Fitting a helical minibinder to a mycobacterial ADP ribosyltransferase domain

A binder at this site has to cover greasy side chains while accommodating the charges scattered around them. The target, an ADP ribosyltransferase domain-containing protein from Mycobacterium, presents a surface mostly of strands and loops, where valine, leucine and phenylalanine mingle with acids and arginines. The binder has 69 residues and meets it with two helices.

Target sequence: MKALADYTGMGYTDLNEALRSEALDASQAARVDALKAALSKLPPYEGSVVRGTNLPPEVLAQYRPGEYIVEKAFLSTTKDPVVAQSSAFAGNVEFRIVSFTGRDVSAFSMYPAEQEILFPANTRFLILRKTIDPRTGRTIIDMVED

Starting binder: DEERYRRLMKIKERIERIIERAKREISEVKADDEESRKLKEKMKENLKILKSALAFVLKYIEEEERELN

Folding the sequences together gives this model.
Amino acid sequence: MKALADYTGMGYTDLNEALRSEALDASQAARVDALKAALSKLPPYEGSVVRGTNLPPEVLAQYRPGEYIVEKAFLSTTKDPVVAQSSAFAGNVEFRIVSFTGRDVSAFSMYPAEQEILFPANTRFLILRKTIDPRTGRTIIDMVED
Amino acid sequence: DEERYRRLMKIKERIERIIERAKREISEVKADDEESRKLKEKMKENLKILKSALAFVLKYIEEEERELN
């Protein structure tokens, strides 16, 4: 559980970047293993979650309706759509995700009101649709865990 | 292919169960104060997302069924 507290409180950006680049060093690989093990002990959340983020156009183009995508990094989401509009989830993209096995990490978060649901590295999703929200100008990607 | 079809059918069944649970939970919220009214509205918005997801999954199942026939 220390690994979860460390992830949610600090230091996760470099770990996720290393995962996306497939460039983990030995220390980072051990942290990934510890995080996956800790997450597997938490109850799964079945329901709707949201994530706001900023993606370059070339990455965003990889999300195609009807296709699967594997998210290489740990994926931080929230059960609360209002939280998804906060600065912590700012960006040009809003993911709307149906979770089956994402893990509720709120007990270990520095910000429990964010109601964080965390997916482990390499979770696969089916892309349902890709649209523009006329209210915010964000790209909306609807996807469901596979 | 048949594996894709089976995966889509499993996703459909899980979303359907989640939708039915959400409907029951919504009906049980009294909404007799501001906090519970806000909660019920959040639950309804979540249900809309789930129903939309199901509609698209059904569309992909239909497409897969045509390919198998």

All structures and outcomes here come from computer prediction, without experimental confirmation. Each step edits the parent sequence, meaning the best binder so far, and is compared with it.

Step 1. The edit p.Tyr60Phe removes a hydroxyl from helix 2, where tyrosine packs against target Gly66 and Leu128 and hydrogen-bonds to their backbones. The variant is predicted to bind about as strongly as the parent sequence, which stays. Phenylalanine loses the hydrogen bonds but keeps the packing and adds target Leu126, suggesting that the hydroxyl is dispensable.

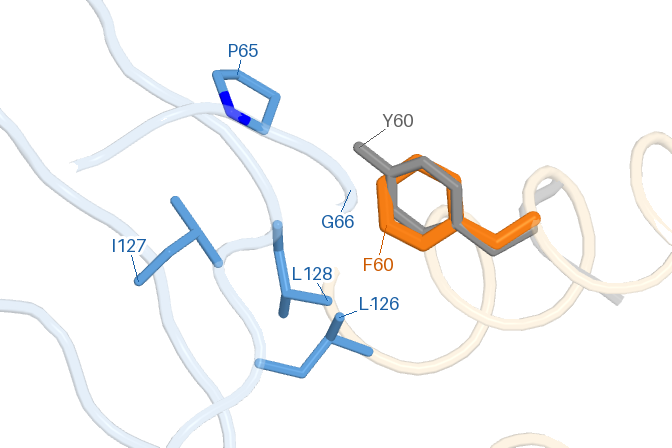
The p.Tyr60Phe edit near target Gly66, Leu126 and Leu128, with the old side chain gray, the new one orange and target residues blue. Each close-up shows one of several predicted models, with close polar atoms joined by dashes; the text goes by what most predictions agree on, which may be fewer bonds.

Step 2. In helix 1, p.Arg21Asn replaces an arginine that holds target Glu46 by a salt bridge and a backbone hydrogen bond. The model estimates little change in binding, and the edit is dropped. Asparagine makes no lasting contact, so perhaps the original pairing barely repays the cost of displacing water.

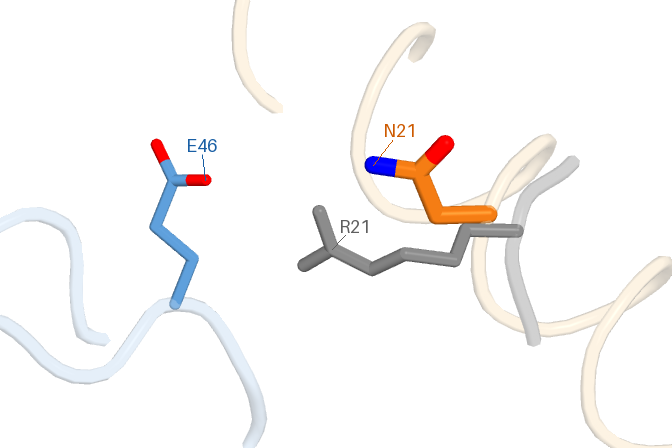
The p.Arg21Asn edit beside target Glu46.

Step 3. Next comes p.Ile18Ala/p.Ser52Ile. Ile18 rests on target Glu46 and Phe100, while Ser52 grazes target Arg129. In this binder, the pair leaves predicted binding essentially unaltered and is not kept. Ala18 loses contact, Ile52 still only grazes, and binder Ile49 settles against target Ser48. Losses and gains may cancel.

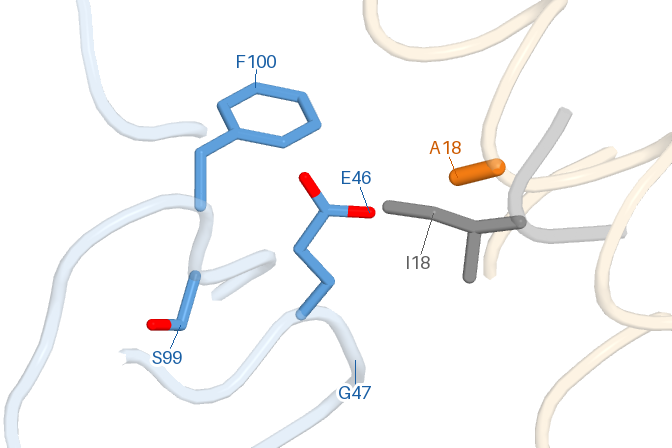
The p.Ile18Ala edit near target Glu46 and Phe100.

Step 4. With p.Ile49Val/p.Ser52Ile, both edits fall in helix 2, where the old residues only brush target Ser48 and Arg129, respectively. The variant is predicted to bind better and becomes the parent sequence. Val49 packs against target Arg96, while Ile52 lightly touches both target arginines. Nonpolar groups may suit the hydrocarbon stems of these arginines, though neither edit can take sole credit.

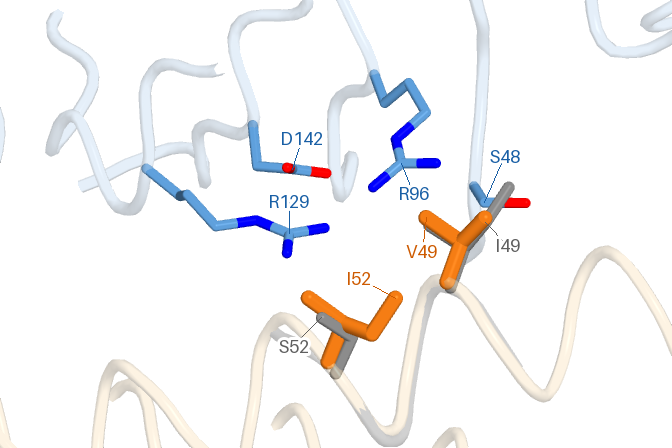
The p.Ile49Val/p.Ser52Ile edits near target Ser48, Arg96 and Arg129.

Step 5. The pair p.Leu50Ala/p.Ala53Ile shifts bulk along helix 2. Leu50 lies against target Val98, and Ala53 just reaches target Val98 and Leu128. Built into the parent sequence, the pair preserves predicted binding and is set aside. Ala50 retains only faint contact, but Ile53 packs against target Ile97, Val98, Leu128 and Asp142, possibly compensating.

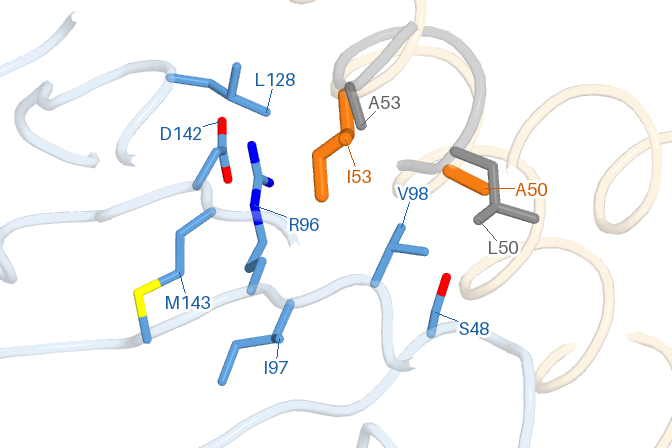
The p.Leu50Ala/p.Ala53Ile edits around target Ile97, Val98 and Leu128.

Step 6. In p.Arg4Tyr/p.Arg7Asp, helix 1 gives up two positive charges. Arg4 hydrogen-bonds to the backbone of target Gly66, and Arg7 pairs with target Asp146 while sitting near target Arg124. Predicted binding matches the parent sequence, which is retained. Tyr4 keeps the backbone bond, and both new residues engage target Tyr68, which may offset placing Asp7 near the like-charged Asp146.

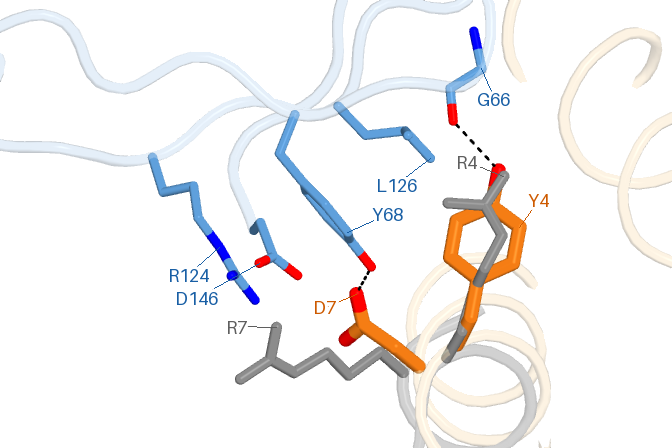
The p.Arg4Tyr/p.Arg7Asp edits near target Gly66, Tyr68 and Asp146.

Step 7. Now consider p.Arg14Pro/p.Phe56Trp. Arg14 forms a salt bridge with target Glu46 and leans on target Phe100, while Phe56 covers target Leu128 and Arg129. The model estimates no real change in binding, so neither edit stays. Both positions keep their packing partners, and binder Arg17 picks up Glu46. Proline usually strains a helix, and the contacts do not explain its tolerance here.

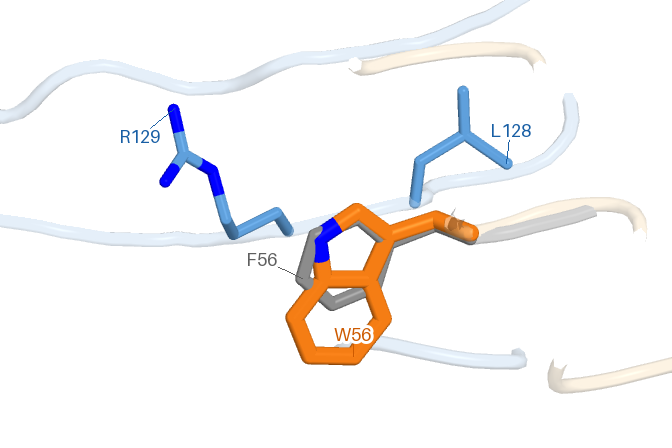
The p.Phe56Trp edit beside target Leu128 and Arg129.

Step 8. The edits p.Ile11Trp/p.Leu50Phe enlarge Ile11, which sits on target Phe100 and Val144, and Leu50, which sits on target Val98. Together they sharply reduce predicted binding and are discarded. Trp11 extends to target Tyr68, Leu126, Glu145 and Asp146, and Phe50 to target Gly47 and Ser48. However, binder Ile15 loses Phe100 and binder Val49 loses target Arg96. One or both rings may wedge the helices out of position.

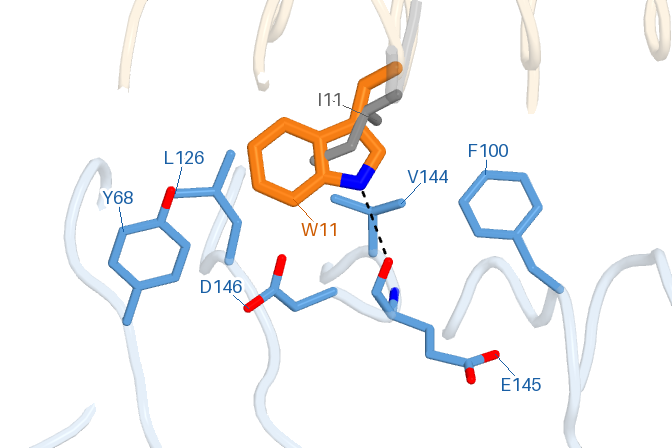
The p.Ile11Trp edit among target Tyr68, Phe100, Leu126 and Val144.

Step 9. In p.Arg14Lys/p.Leu39Gln, the arginine touching target Glu46 and Phe100 changes alongside a leucine with no stable target contact. The variant is expected to bind about as well, and the parent sequence stands. Lys14 loses the salt bridge but still lies on Phe100, which may be enough. Gln39 stays out of the interface.

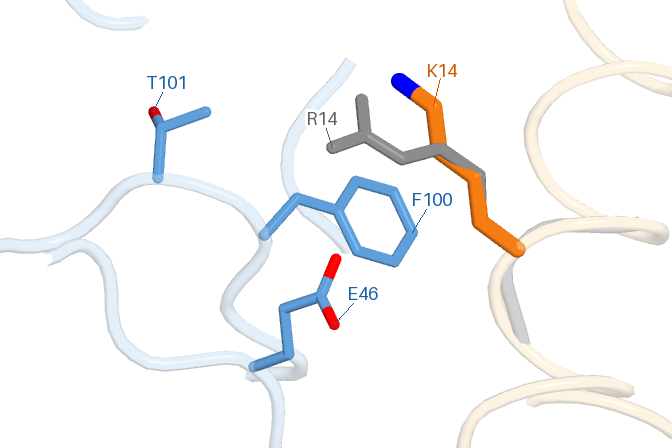
The p.Arg14Lys edit near target Glu46 and Phe100.

Step 10. Here p.Arg14Lys appears alone, again replacing a partner of target Glu46 and Phe100. Introduced into the parent sequence, it maintains predicted binding and is not adopted. Lysine keeps the Phe100 contact while binder Arg17 pairs with Glu46, so a neighbor can apparently supply the charge.

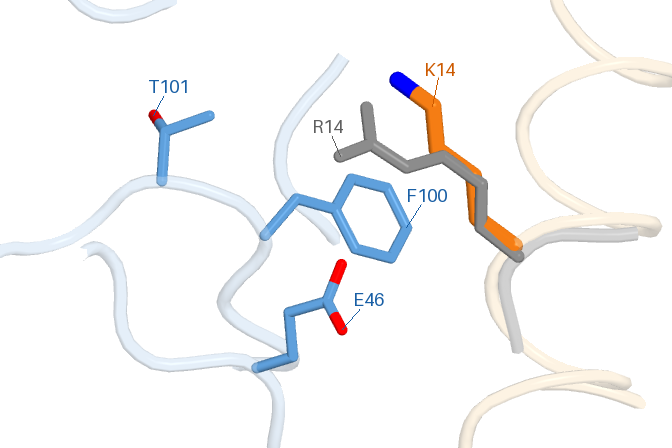
The lone p.Arg14Lys edit beside target Glu46 and Phe100.

Step 11. The pair p.Arg7Met/p.Val49Glu alters Arg7, the partner of target Asp146, and Val49, which rests on target Arg96. The variant is predicted to bind less strongly than the parent sequence and is dropped. Met7 only skims target Tyr68 and Asp146, while Glu49 lands near negatively charged target Asp142. Since losing Arg7 is tolerated in step 6, repulsion and lost packing at position 49 seem the likelier cause.

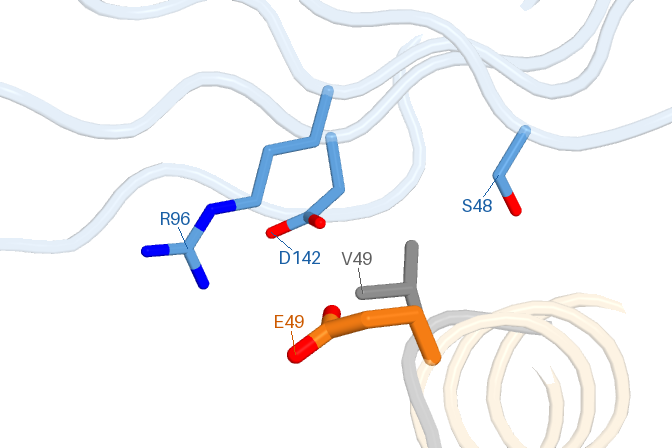
The p.Val49Glu edit near target Arg96 and Asp142.

Step 12. The edit p.Arg4Phe removes the arginine that bonds to the backbone of target Gly66. The model estimates similar binding, leaving the parent sequence in place. Phenylalanine packs against target Tyr68 and Leu126, apparently an even trade for the hydrogen bond.

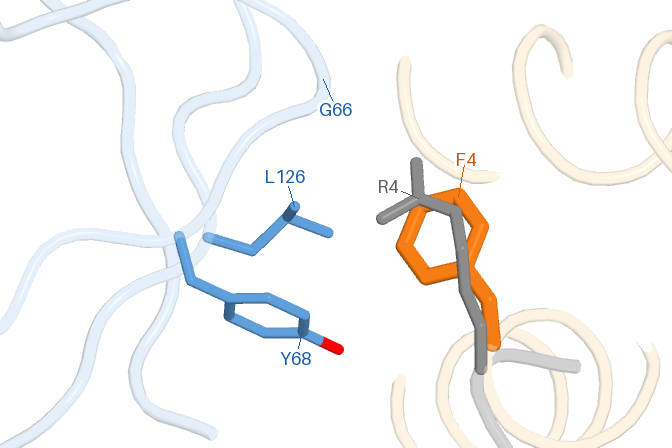
The p.Arg4Phe edit near target Gly66, Tyr68 and Leu126.

Step 13. The edit p.Tyr60Phe returns in the current parent sequence, where tyrosine still packs against and hydrogen-bonds to target Gly66 and Leu128. It does not appreciably alter predicted binding and is not kept. The ring again covers both residues plus target Leu126, supporting the idea that packing can suffice.

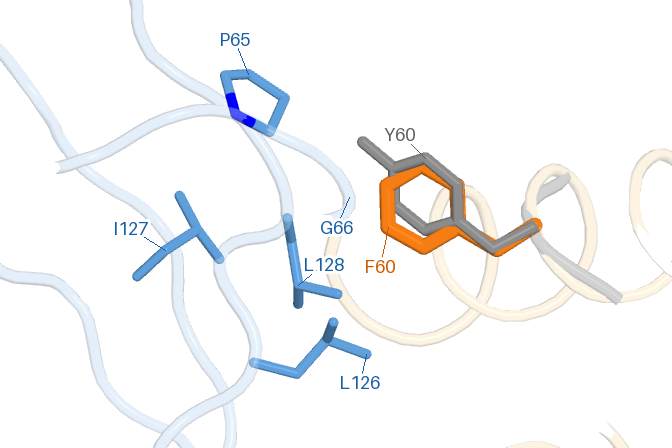
The p.Tyr60Phe edit beside target Gly66, Leu126 and Leu128.

Step 14. With p.Ile18Phe/p.Phe56Tyr, the edits fall on Ile18, against target Glu46 and Phe100, and Phe56, against target Leu128 and Arg129. The variant is predicted to bind worse and is set aside. Tyr56 keeps the same partners and Phe18 adds target Val98, but binder Ile11 and Ile15 both lose Phe100. Because position 56 accepts tryptophan in step 7, crowding by Phe18 is the more plausible explanation.

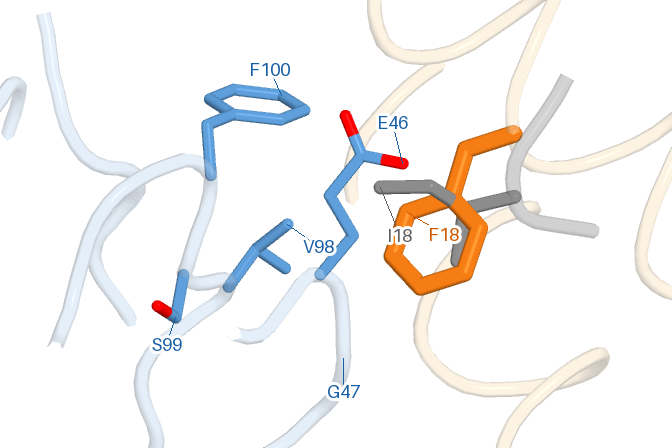
The p.Ile18Phe edit near target Glu46, Val98 and Phe100.

Step 15. The edit p.Ile11Val trims a carbon from the side chain resting on target Phe100 and Val144. In the parent sequence, it preserves predicted binding and is not carried forward. Valine reaches both partners, so a slightly smaller branched residue seems sufficient.

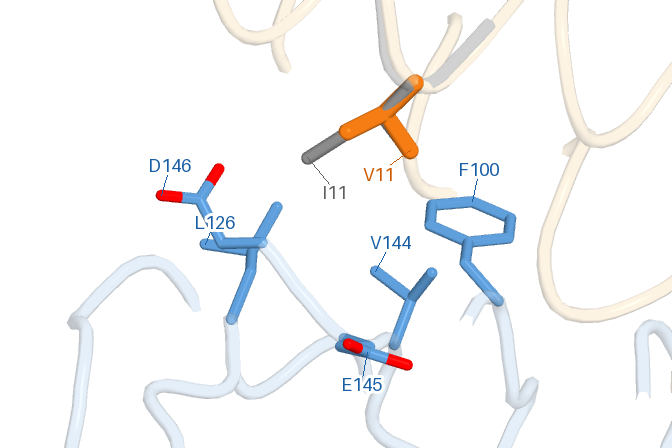
The p.Ile11Val edit beside target Phe100 and Val144.

Step 16. Next, p.Ile52Leu reshapes a side chain that lightly touches target Arg96 and Arg129. The variant is expected to bind about as strongly as the parent sequence, which remains. Leucine packs against Arg129 while binder Val49 loses Arg96, perhaps exchanging one modest contact for another.

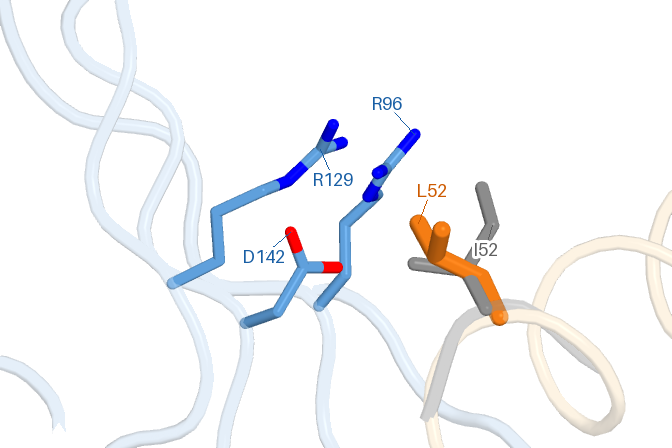
The p.Ile52Leu edit near target Arg96 and Arg129.

Step 17. In helix 2, p.Glu45Phe replaces an acid that has no persistent target contact. The model estimates a boost in binding, and this variant becomes the parent sequence. The ring packs against target Pro81 and Arg96, both natural partners for an aromatic face. Binder Lys42 also gains packing with target Asp80 and Val82, and binder Asn46 hydrogen-bonds to the backbone of target Lys79. The edit probably helps by extending the interface.

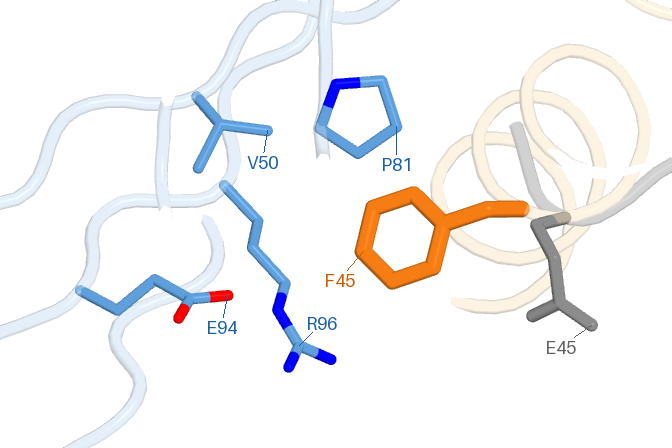
The p.Glu45Phe edit near target Pro81 and Arg96.

Step 18. The edit p.Phe56Val removes the ring lying over target Leu128 and Arg129. In this binder, it leaves predicted binding about level and is not retained. Valine keeps both contacts, suggesting that this position needs no aromatic ring.

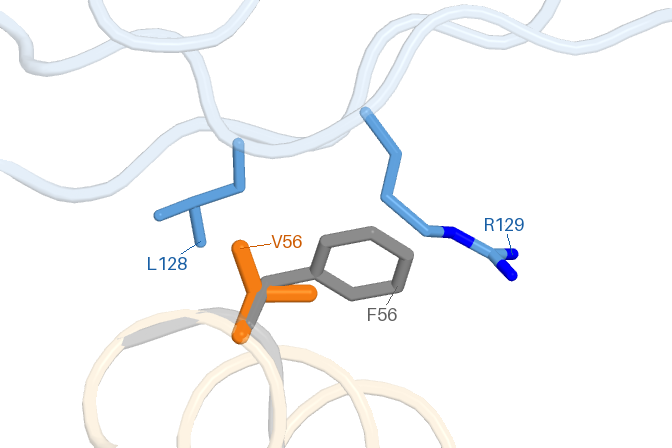
The p.Phe56Val edit beside target Leu128 and Arg129.

Step 19. The pair p.Ile11Ala/p.Ala53Phe shrinks Ile11, seated on target Phe100 and Val144, and enlarges Ala53, which grazes target Val98 and Leu128. The variant is predicted to bind worse and is discarded. Ala11 hardly reaches Phe100, while Phe53 presses on target Arg96, Ile97, Val98, Leu128, Asp142 and Met143. Binder Lys42 loses its packing on target Asp80 and Val82. A gap at position 11, crowding at 53, or both could be responsible.

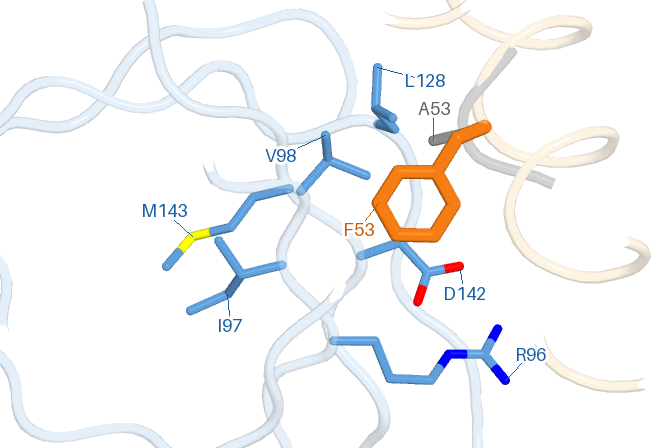
The p.Ala53Phe edit among target Arg96, Val98, Leu128 and Asp142.

The best design overall comes from step 17 and carries p.Glu45Phe/p.Ile49Val/p.Ser52Ile. It is predicted to bind better than the starting binder, with a confidently modelled interface.

Final binder: DEERYRRLMKIKERIERIIERAKREISEVKADDEESRKLKEKMKFNLKVLKIALAFVLKYIEEEERELN

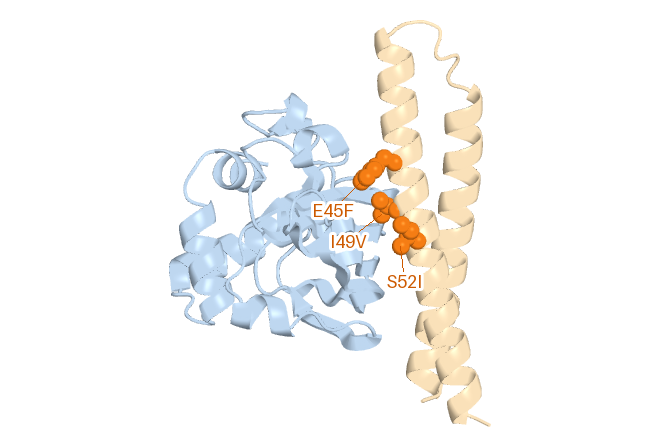
The final complex, with the target pale blue, the binder pale orange and side chains that differ from the start shown as orange spheres.

For this target, the predictions favor moderately sized nonpolar side chains at the center of the interface. Binder Ile11, Ile15 and Ile18 gather around target Phe100, with valine also acceptable at 11, and binder Leu50 covers target Val98. Along helix 2, they favor phenylalanine at 45 against target Pro81 and Arg96, and valine at 49 together with isoleucine or leucine at 52, beside target Arg96 and Arg129.

Binder positions 56 and 60 cover target Leu128 and appear more forgiving: 56 accepts valine, and 60 takes either tyrosine or phenylalanine. The polar contacts of binder Arg4, Arg14 and Arg21 look individually replaceable.

The predictions argue against an acid at binder position 49, near target Asp142, and against alanine at 11 or large rings at 11, 18, 50 and 53, although each warning comes from a paired edit. Added bulk looks most useful where it reaches uncovered target surface and leaves the existing packing intact.